User: The target is a PepSY domain-containing protein from Pseudomonadota.

Target sequence: MIDEQTALAIARAEAQALGWAFGEPVEAVLRRRRSWFGKLEDRGQWKIRTNAMALGTCAWFVIDASDGRILEKGYVPR

Starting antibody Fv: VH: EVQLVESGGGLVQPGGSLRLSCAASGFDFSFSAMNWVRQAPGKGLEWVGQIESEYYSYTTHYAESVKGRFTISRDDSKNSLYLQMNSLKTEDTAVYYCARVSMFDGYRFYWGQGTTVTVSS VL: DIVMTQTPLSLSVTPGQPASISCKSSQSLVDEEGETYLNWVLQKPGQSPQRLIYEASNRDSGVPDRFSGSGSGTDFTLKISRVEAEDVGVYYCMQIYSGYTFGQGTKLEIK

Modelled complex:
């Protein structure tokens, strides 16, 4: 299971590779995934948002807490 | 600037087939779960189905009203979502919306403008 | 499947007056951690739908504070404290607990 620091490092590296701004402050929250049938799975997901206290440019990520794979990502450039 | 543009709608006879397409841009399509939602004339929204991303093995789910007749597929290399509609019925007449759902944003749907399918004899 | 039932199906409201829309689900939309899986969506005339309220009571960014959501379990309410002309459209409750299901919609008109 990966911790917050590892999840942030994965997100930052991905943002760097894509040329996305990675602004402070950065929020990271661990949540469990819900199955299609509504059951909370044991597997967690890190939800990460950059520039979290302001409107404008942000990147966001969903990262599998078990293996560090990126499950969702996006970028708002302004 | 998420953009979803549906196409392929038209007039078709009951029992016929039609294939809808949705061209996506402004987000990482390959990481997104994608949906079809329809709205019959003067009626409410009805979810049709979802296809998951590759990380969830492209698993599909369908509303009971279309199961066995409709097939959702995607081509991540073309940023495209498809809906194959077979054995069409007059009650399938609707505007069909392509929609992206975001796990990050509490399952918020991001919608296209829709394409119209009319099933009439 | 979870069935979502809205009442009323249609409202005609004088500008400046309140409006209230009820939504009932066939089963609880609350998970073991206390999160509620109900959204409210507005479709304005000629437009694609847009989310107003998530998790039963949280306004989406840019949604005026005259909109409020409440309820838990199976019974939910959307309130508009003072209806304005731009509020015209069809309001749907939507469950995201198990699959996705919309209510029938409530059409809001100005009289």
């Amino acid at each position: 299971m990966i911790d917050e620091q590892t999840a942030l490092a994965i997100a930052r590296a991905e943002a760097q590779a894509l040329g996305w701004a990675f602004g402070e402050p950065v929020e990271a929250v661990l949540r469990r995934r819900r199955s299609w049938f509504g059951k909370l799975e044991d597997r967690g997901q890190w939800k990460i948002r950059t520039n979290a206290m302001a409107l404008g440019t942000c990147a966001w990520f969903v990262i599998d807490a078990s293996d560090g794979r990126i499950l969702e990502k996006g970028y708002v450039p302004r | 600037e998420v953009q979803l543009v549906e196409s392929g709608g038209g007039l078709v006879q009951p029992g016929g087939s039609l294939r809808l397409s949705c061209a996506a841009s402004g987000f990482d399509f390959s990481f997104s779960a994608m949906n079809w939602v329809r709205q019959a004339p003067g009626k409410g929204l009805e979810w049709v189905g979802q296809i998951e991303s590759e990380y969830y093995s492209y698993t599909t789910h369908y509303a009971e009203s279309v199961k066995g007749r409709f097939t959702i597929s995607r081509d991540d290399s073309k940023n495209s979502l498809y809906l194959q509609m077979n054995s069409l019925k007059t009650e399938d007449t609707a505007v069909y919306y392509c929609a992206r759902v975001s796990m990050f944003d509490g399952y918020r749907f991001y919608w296209g403008q829709g394409t119209t399918v009319t099933v009439s004899s | 499947d979870i069935v979502m039932t809205q009442t009323p199906l249609s409202l005609s409201v004088t500008p400046g007056q309140p409006a209230s829309i009820s939504c009932k689900s066939s089963q609880s939309l609350v998970d073991e951690e206390g999160e509620t899986y109900l959204n409210w969506v507005l479709q304005k005339p000629g437009q694609s739908p847009q989310r107003l309220i998530y998790e039963a009571s949280n306004r989406d960014s840019g949604v005026p504070d005259r909109f409020s959501g409440s309820g838990s379990g199976t019974d939910f309410t959307l309130k508009i404290s003072r209806v304005e002309a731009e509020d015209v459209g069809v309001y749907y409750c939507m469950q995201i607990y198990s699959g996705y299901t919309f209510g029938q919609g409530t059409k809001l008109e100005i009289k």

Expert: Every structure and binding outcome here is a computational prediction, not an assay result.

User: Numbering sequentially along each chain, the first round puts leucine in place of heavy Phe31, which rests on target Ile70, Leu71, Glu72 and Lys73. Is binding up, down or flat?

Expert: Predicted binding is sharply up, making this the best design so far. Leucine touches only Glu72 and Lys73, and heavy Tyr56 loses a hydrogen bond to target Arg33. The smaller side chain may fit this strand more comfortably, but the contacts don't explain the gain.

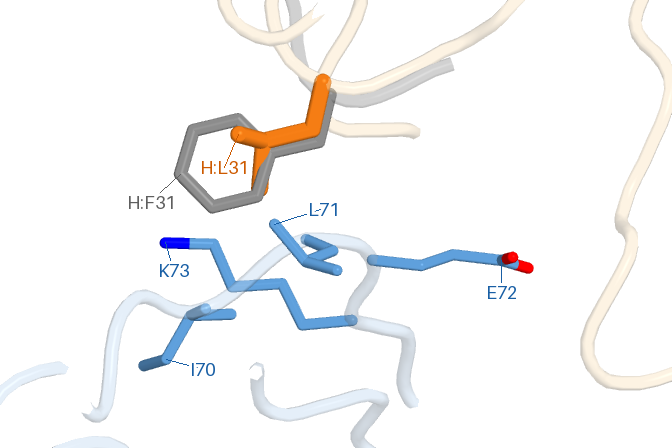
Leucine (orange) in place of heavy Phe31 (gray), with target Ile70 to Lys73 (blue). Throughout, dashed lines are the polar contacts of just the one model drawn; the text follows the consensus of the predictions, so the two can differ.

User: Next is phenylalanine in place of heavy Met103, whose backbone hydrogen-bonds to target Glu72. Is the antibody likely to be stickier?

Expert: No, it is predicted to be about the same, so methionine stays. The ring adds contact with target Arg33 and the backbone bond holds. Polar contacts form elsewhere, but the light chain loses packing on target Phe37, Gly38 and Leu40, perhaps cancelling the benefit.

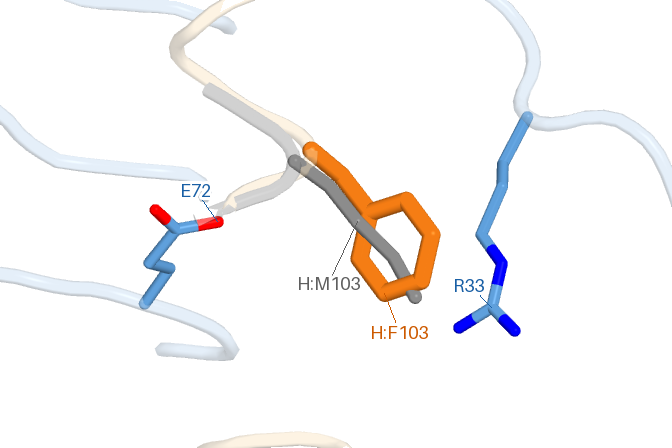
Phenylalanine in place of heavy Met103, with target Arg33 and Glu72.

User: Take arginine in place of heavy Phe104 and tryptophan in place of light Glu32. The phenylalanine nestles against target Lys47, Ile48, Arg49, Trp60 and Val62; the glutamate pairs with target Arg32 and touches Leu40. Would binding be better or worse?

Expert: Far worse, by prediction. Neither new residue can be placed reliably, so there are no contacts to explain the drop.

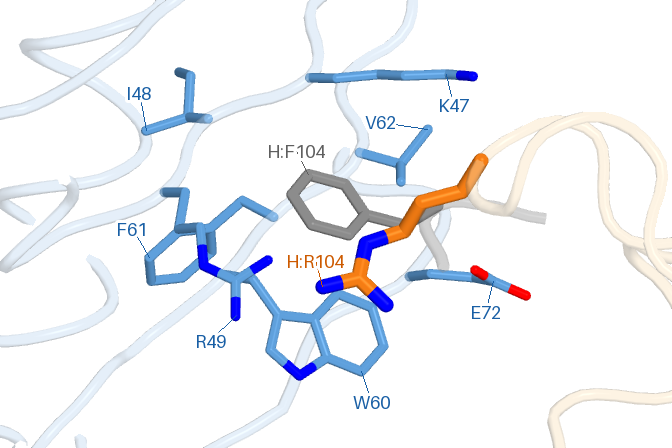
Arginine in place of heavy Phe104, with target Lys47 to Arg49, Trp60 to Val62, and Glu72.

User: And arginine in place of heavy Phe104 alone, on that same patch: up, down or flat?

Expert: Computed binding is down. Arginine keeps the backbone bond to target Glu72 but packs only against Val62, and heavy Arg100 loses its salt bridge to Glu72. A flexible, charged side chain probably covers this patch less well than a flat ring.

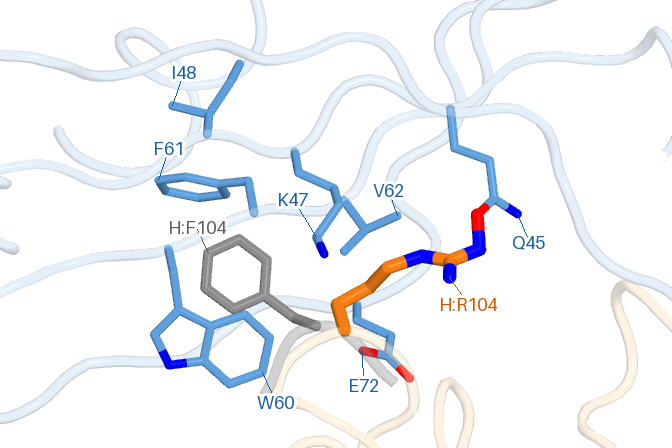
Arginine in place of heavy Phe104, with target Gln45, Lys47, Trp60, Val62 and Glu72.

User: Light Gly99 shares a backbone hydrogen bond with target Trp36. Is valine in its place likely to make the antibody stickier?

Expert: No, it is predicted to be much less sticky. Valine only grazes Trp36, the bond disappears, and neighbouring light residues let go of target Phe37 and Gly38. This loop may need glycine's small size or backbone freedom.

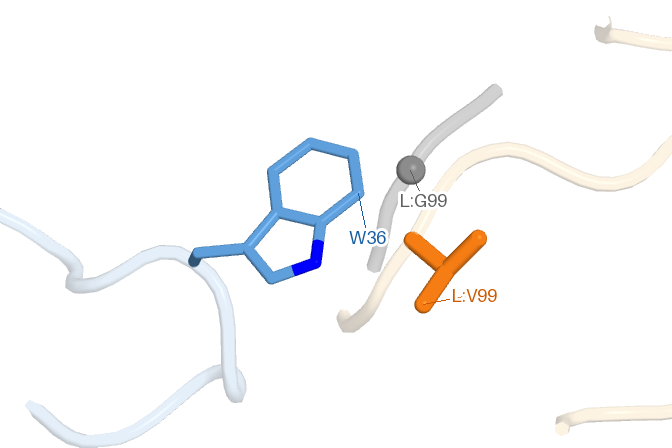
Valine in place of light Gly99, with target Trp36.

User: This round has tyrosine in place of heavy Gln50, which touches target Trp36, and tryptophan in place of heavy Tyr55, which hydrogen-bonds to target Arg43 and Asp64 and lies against Arg69 and Leu71. Better or worse?

Expert: Far worse, as modelled. The new tyrosine still meets Trp36, while the tryptophan spreads over target Arg43, Asp64, Asp67, Arg69 and Leu71 without hydrogen bonding. Losing those bonds may matter, though either mutation could be responsible.

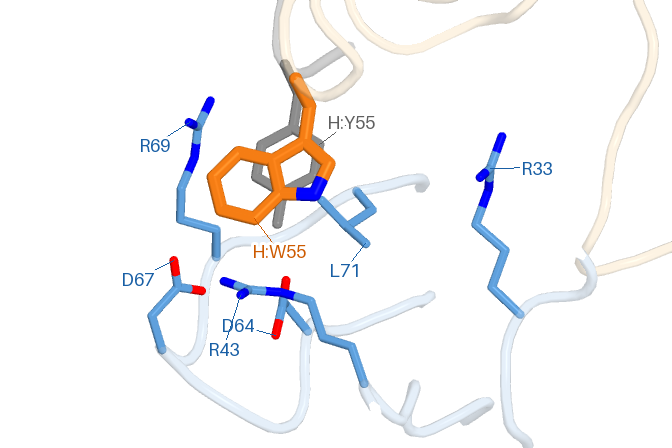
Tryptophan in place of heavy Tyr55, with target Arg43, Asp64, Asp67, Arg69 and Leu71.

User: What about tryptophan in place of light Ser61, which has no stable target contact, plus valine in place of light Gly99, the backbone partner of target Trp36? Up, down or flat?

Expert: Steeply down in the prediction. Tryptophan reaches target Leu55, and valine leans on Trp36 without the backbone bond. Valine alone does similar damage, so it is the likely cause.

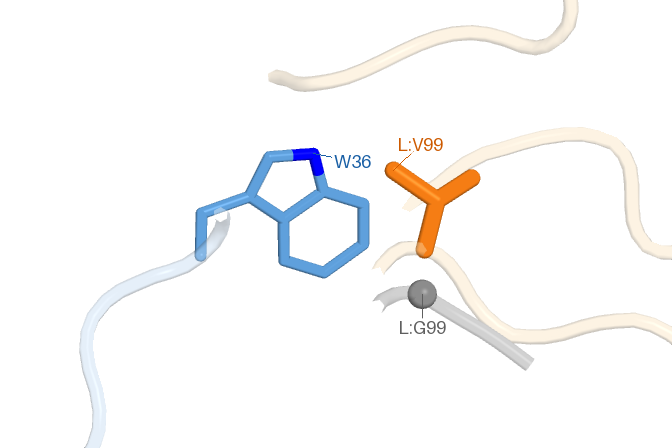
Valine in place of light Gly99, beside target Trp36.

User: Is histidine in place of heavy Phe104, which spans the target strands carrying Lys47 and Trp60, likely to be stickier?

Expert: No, it is expected to be less sticky. Histidine keeps target Trp60, Val62 and the Glu72 bond but gives up Lys47, Ile48 and Arg49. Heavy Met103 also loses its bond to Glu72. A smaller, more polar ring seems unable to bridge both strands.

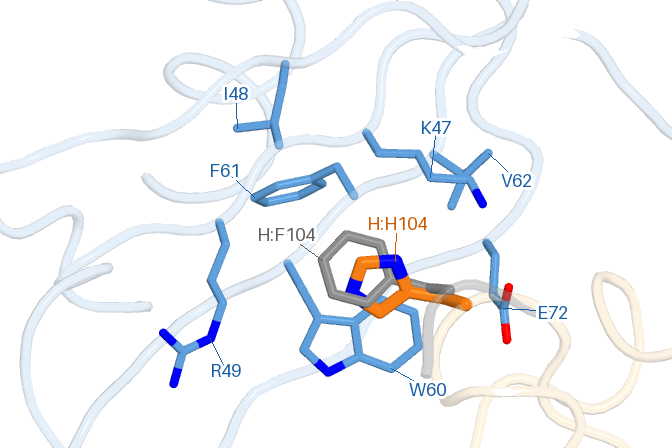
Histidine in place of heavy Phe104, with target Lys47 to Arg49, Trp60 to Val62, and Glu72.

User: Now proline in place of heavy Asp28, which forms a salt bridge with target Lys73, and leucine in place of heavy Tyr55, which bonds to target Arg43 and Asp64. Better or worse?

Expert: Worse, the predictions say. Proline touches Lys73 but has no charge to pair with it, and leucine meets only target Leu71. Both sites shed polar contacts, and either loss could contribute.

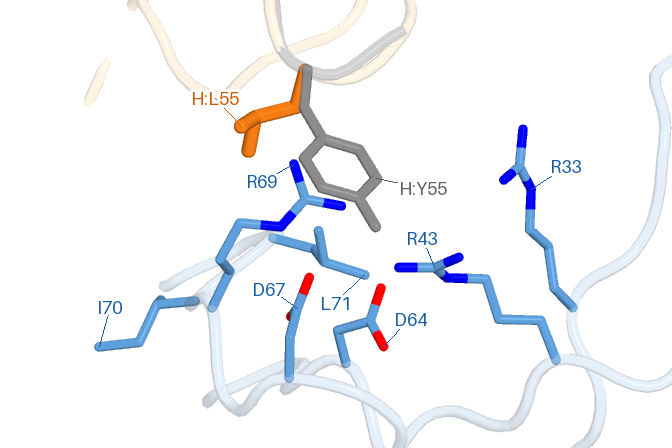
Leucine in place of heavy Tyr55, with target Arg43, Asp64, Arg69 and Leu71.

User: Light Ser98 sits against target Phe37. With alanine in its place, is binding up, down or flat?

Expert: Roughly flat, as computed, so serine stays. Alanine touches Phe37 too, suggesting that the hydroxyl adds little.

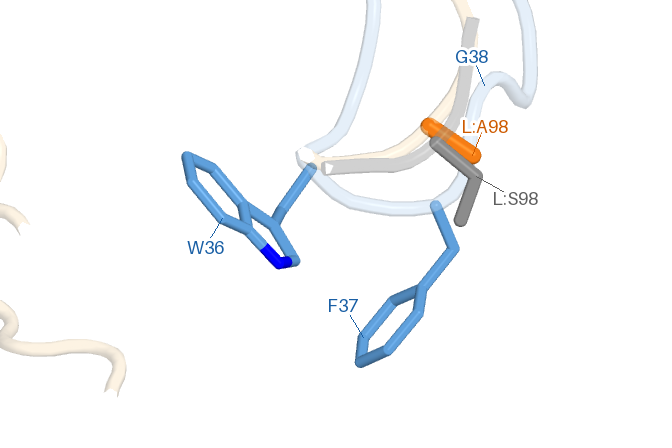
Alanine in place of light Ser98, with target Trp36, Phe37 and Gly38.

User: Consider aspartate in place of heavy Gly106, which makes no lasting target contact, and glutamine in place of light Ser98, beside target Phe37. Likely stickier?

Expert: Yes, predicted stickier, and both mutations join the best design so far. Aspartate forms a salt bridge with target Lys47, while glutamine stays against Phe37. The backbone of heavy Phe104 also gains a bond to Lys47. Securing that lysine is a plausible reason, but neither mutation is tested alone.

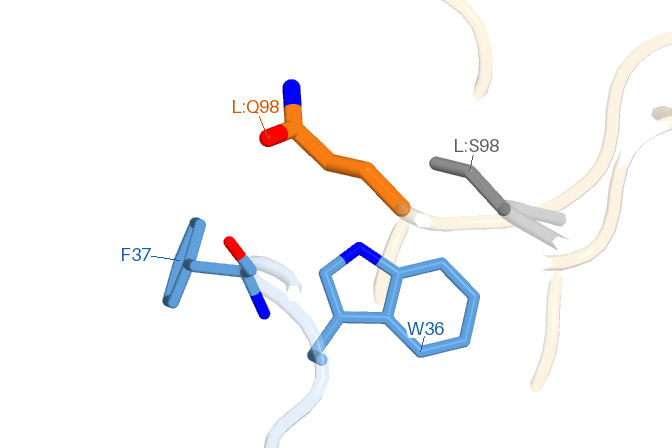
Glutamine in place of light Ser98, with target Trp36 and Phe37.

User: Heavy Phe104 now bonds to target Lys47 and Glu72 while its ring covers the same two strands. Would leucine in its place bind better or worse?

Expert: Far worse, by prediction. Leucine touches target Trp60, Val62 and Glu72 but loses Lys47, Ile48 and Arg49. Alongside arginine and histidine, this suggests the site needs a broad aromatic face as well as hydrophobicity.

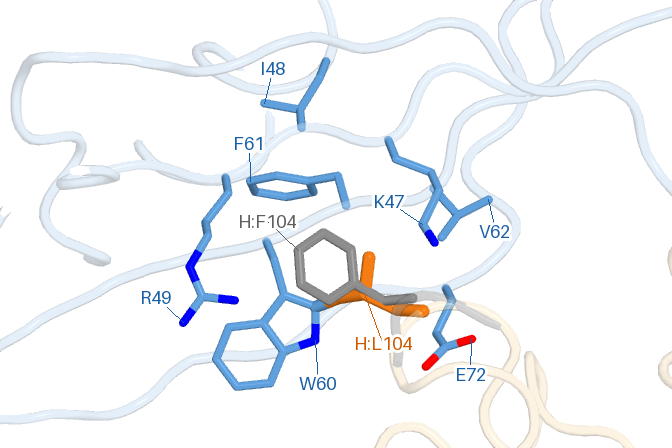
Leucine in place of heavy Phe104, with target Lys47 to Arg49, Trp60 to Val62, and Glu72.

User: This round puts asparagine in place of heavy Tyr55, currently bonded to target Asp64 and Asp67, and lysine in place of light Asp31, which touches target Leu40. Up, down or flat?

Expert: Modelled binding is down. Asparagine bonds to target Arg69 and Ile70 instead of the aspartates, while lysine keeps Leu40 and bonds to the backbone of target Gly38. Asparagine may be too short, or lysine's charge may suit this arginine-rich target loop poorly.

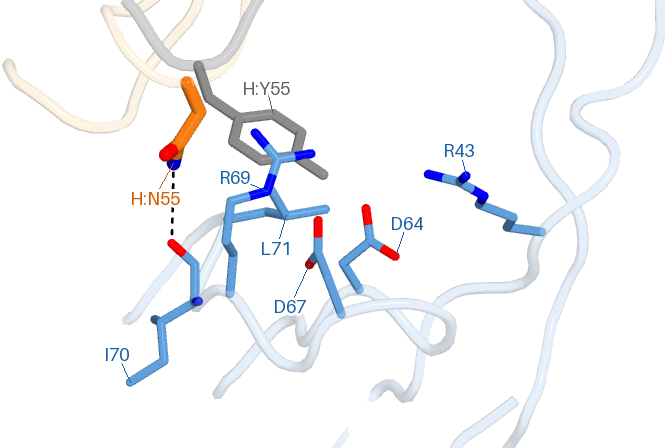
Asparagine in place of heavy Tyr55, with target Asp64, Asp67 and Arg69 to Leu71.

User: Next comes phenylalanine in place of heavy Met103, now touching target Leu71 and bonded to Glu72, with methionine in place of light Asp31, against target Leu40. Likely stickier?

Expert: Yes, it is expected to be stickier, and both are carried forward. The ring settles among target Arg31, Arg32, Arg33, Gln45, Lys47 and Val62, with backbone bonds to Lys47 and Glu72. Methionine lies along target Arg34, Gly38, Lys39 and Leu40. Both may exploit the nonpolar stems of arginine and lysine. Phenylalanine alone makes little difference on the earlier design, so the gain may depend on the methionine or the intervening mutations.

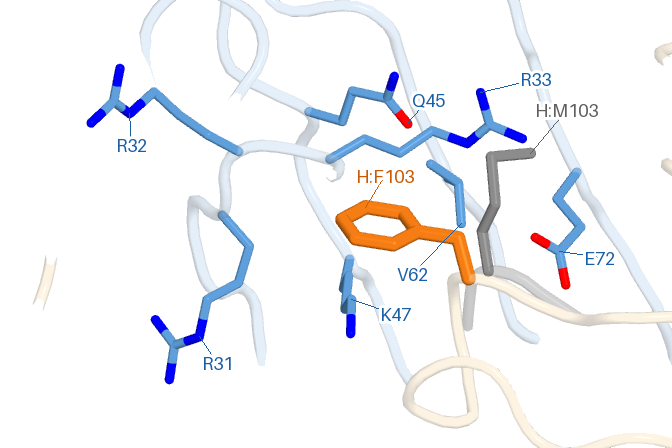
Phenylalanine in place of heavy Met103, with target Arg31 to Arg33, Gln45, Lys47, Val62 and Glu72.

User: Light Glu33 pairs with target Arg32 and touches Leu40. Would leucine in its place bind better or worse?

Expert: Neither; predicted binding is similar, and glutamate stays. Leucine keeps Leu40 without the salt bridge, which may be dispensable because light Glu32 also pairs with target Arg32.

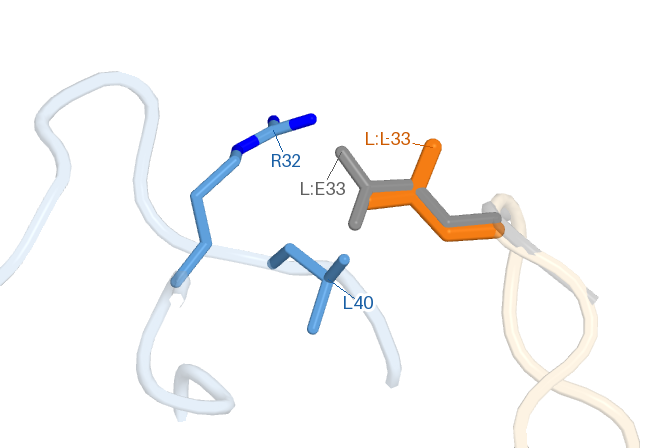
Leucine in place of light Glu33, with target Arg32 and Leu40.

User: How about histidine in place of heavy Ser102, which hydrogen-bonds to target Glu72, and tyrosine in place of heavy Phe103, in its niche by target Arg31 to Arg33? Up, down or flat?

Expert: Down, as computed. Histidine trades the Glu72 bond for contact with target Trp60. Tyrosine gains a bond to target Gln45 but loses Arg31, Arg32 and the backbone bond to Lys47. Extra bulk at either position may unsettle the loop.

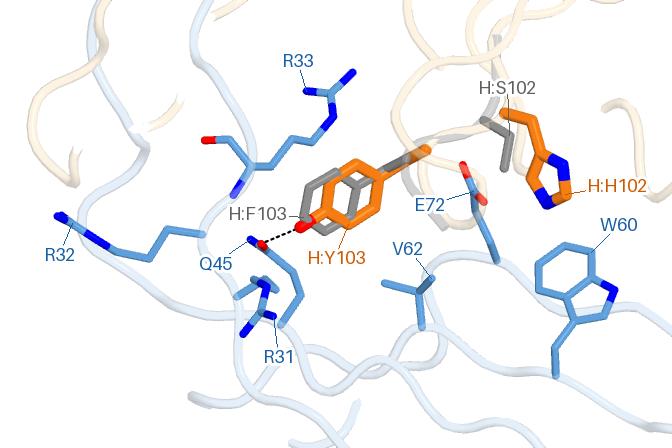
Histidine in place of heavy Ser102 and tyrosine in place of heavy Phe103, with target Arg31 to Arg33, Gln45, Trp60 and Glu72.

User: Suppose histidine in place of heavy Ser102, the partner of target Glu72, comes with aspartate in place of light Ile96, whose backbone bonds to target Arg34. Likely stickier?

Expert: No, it is predicted to be far less sticky. The modelled arrangement is too uncertain to read contacts from, so the cause remains open.

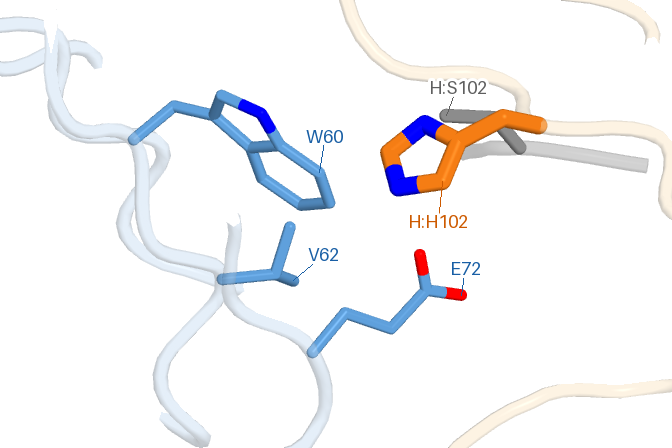
Histidine in place of heavy Ser102, with target Trp60, Val62 and Glu72.

User: Which design is best overall?

Expert: The one with heavy Leu31, Phe103 and Asp106 and light Met31 and Gln98. Its interface is confidently modelled, and it is predicted to bind far better than the start.

Final sequence: VH: EVQLVESGGGLVQPGGSLRLSCAASGFDFSLSAMNWVRQAPGKGLEWVGQIESEYYSYTTHYAESVKGRFTISRDDSKNSLYLQMNSLKTEDTAVYYCARVSFFDDYRFYWGQGTTVTVSS VL: DIVMTQTPLSLSVTPGQPASISCKSSQSLVMEEGETYLNWVLQKPGQSPQRLIYEASNRDSGVPDRFSGSGSGTDFTLKISRVEAEDVGVYYCMQIYQGYTFGQGTKLEIK

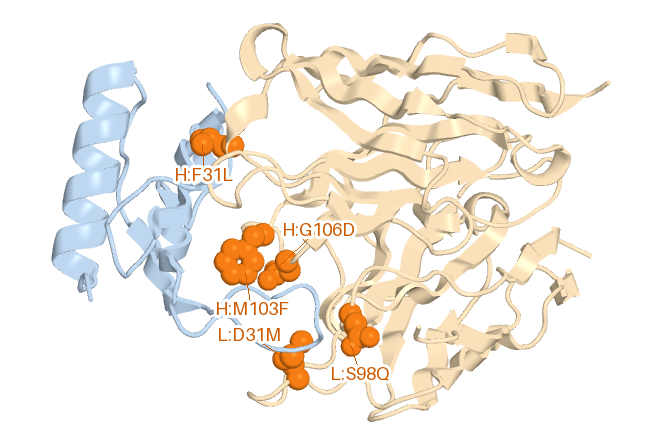
The final complex, with the target pale blue, the antibody pale orange and side chains that differ from the start as orange spheres.

User: What does this target want from a binder?

Expert: The predictions favor a heavy CDR3 that lays phenylalanines at 103 and 104 against the target's strands, with backbone bonds to target Lys47 and Glu72. The evidence is clearest at heavy 104, where arginine, histidine and leucine all fall short. They also favor leucine over phenylalanine at heavy 31, and glycine over valine at light 99, beside the target's Arg34 to Gly38 loop.

Paired mutations give less certain support to a small hydrogen-bonding serine at heavy 102, an acid at heavy 106 facing target Lys47, a tyrosine at heavy 55 reaching target Asp64, and a flexible, nonpolar methionine at light 31. Light 33 and 98 appear more tolerant. The changes to avoid, by these predictions, are replacing the ring at heavy 104, crowding light 99 and, more tentatively, trading the hydrogen bonds at heavy 55 and 102 for packing alone.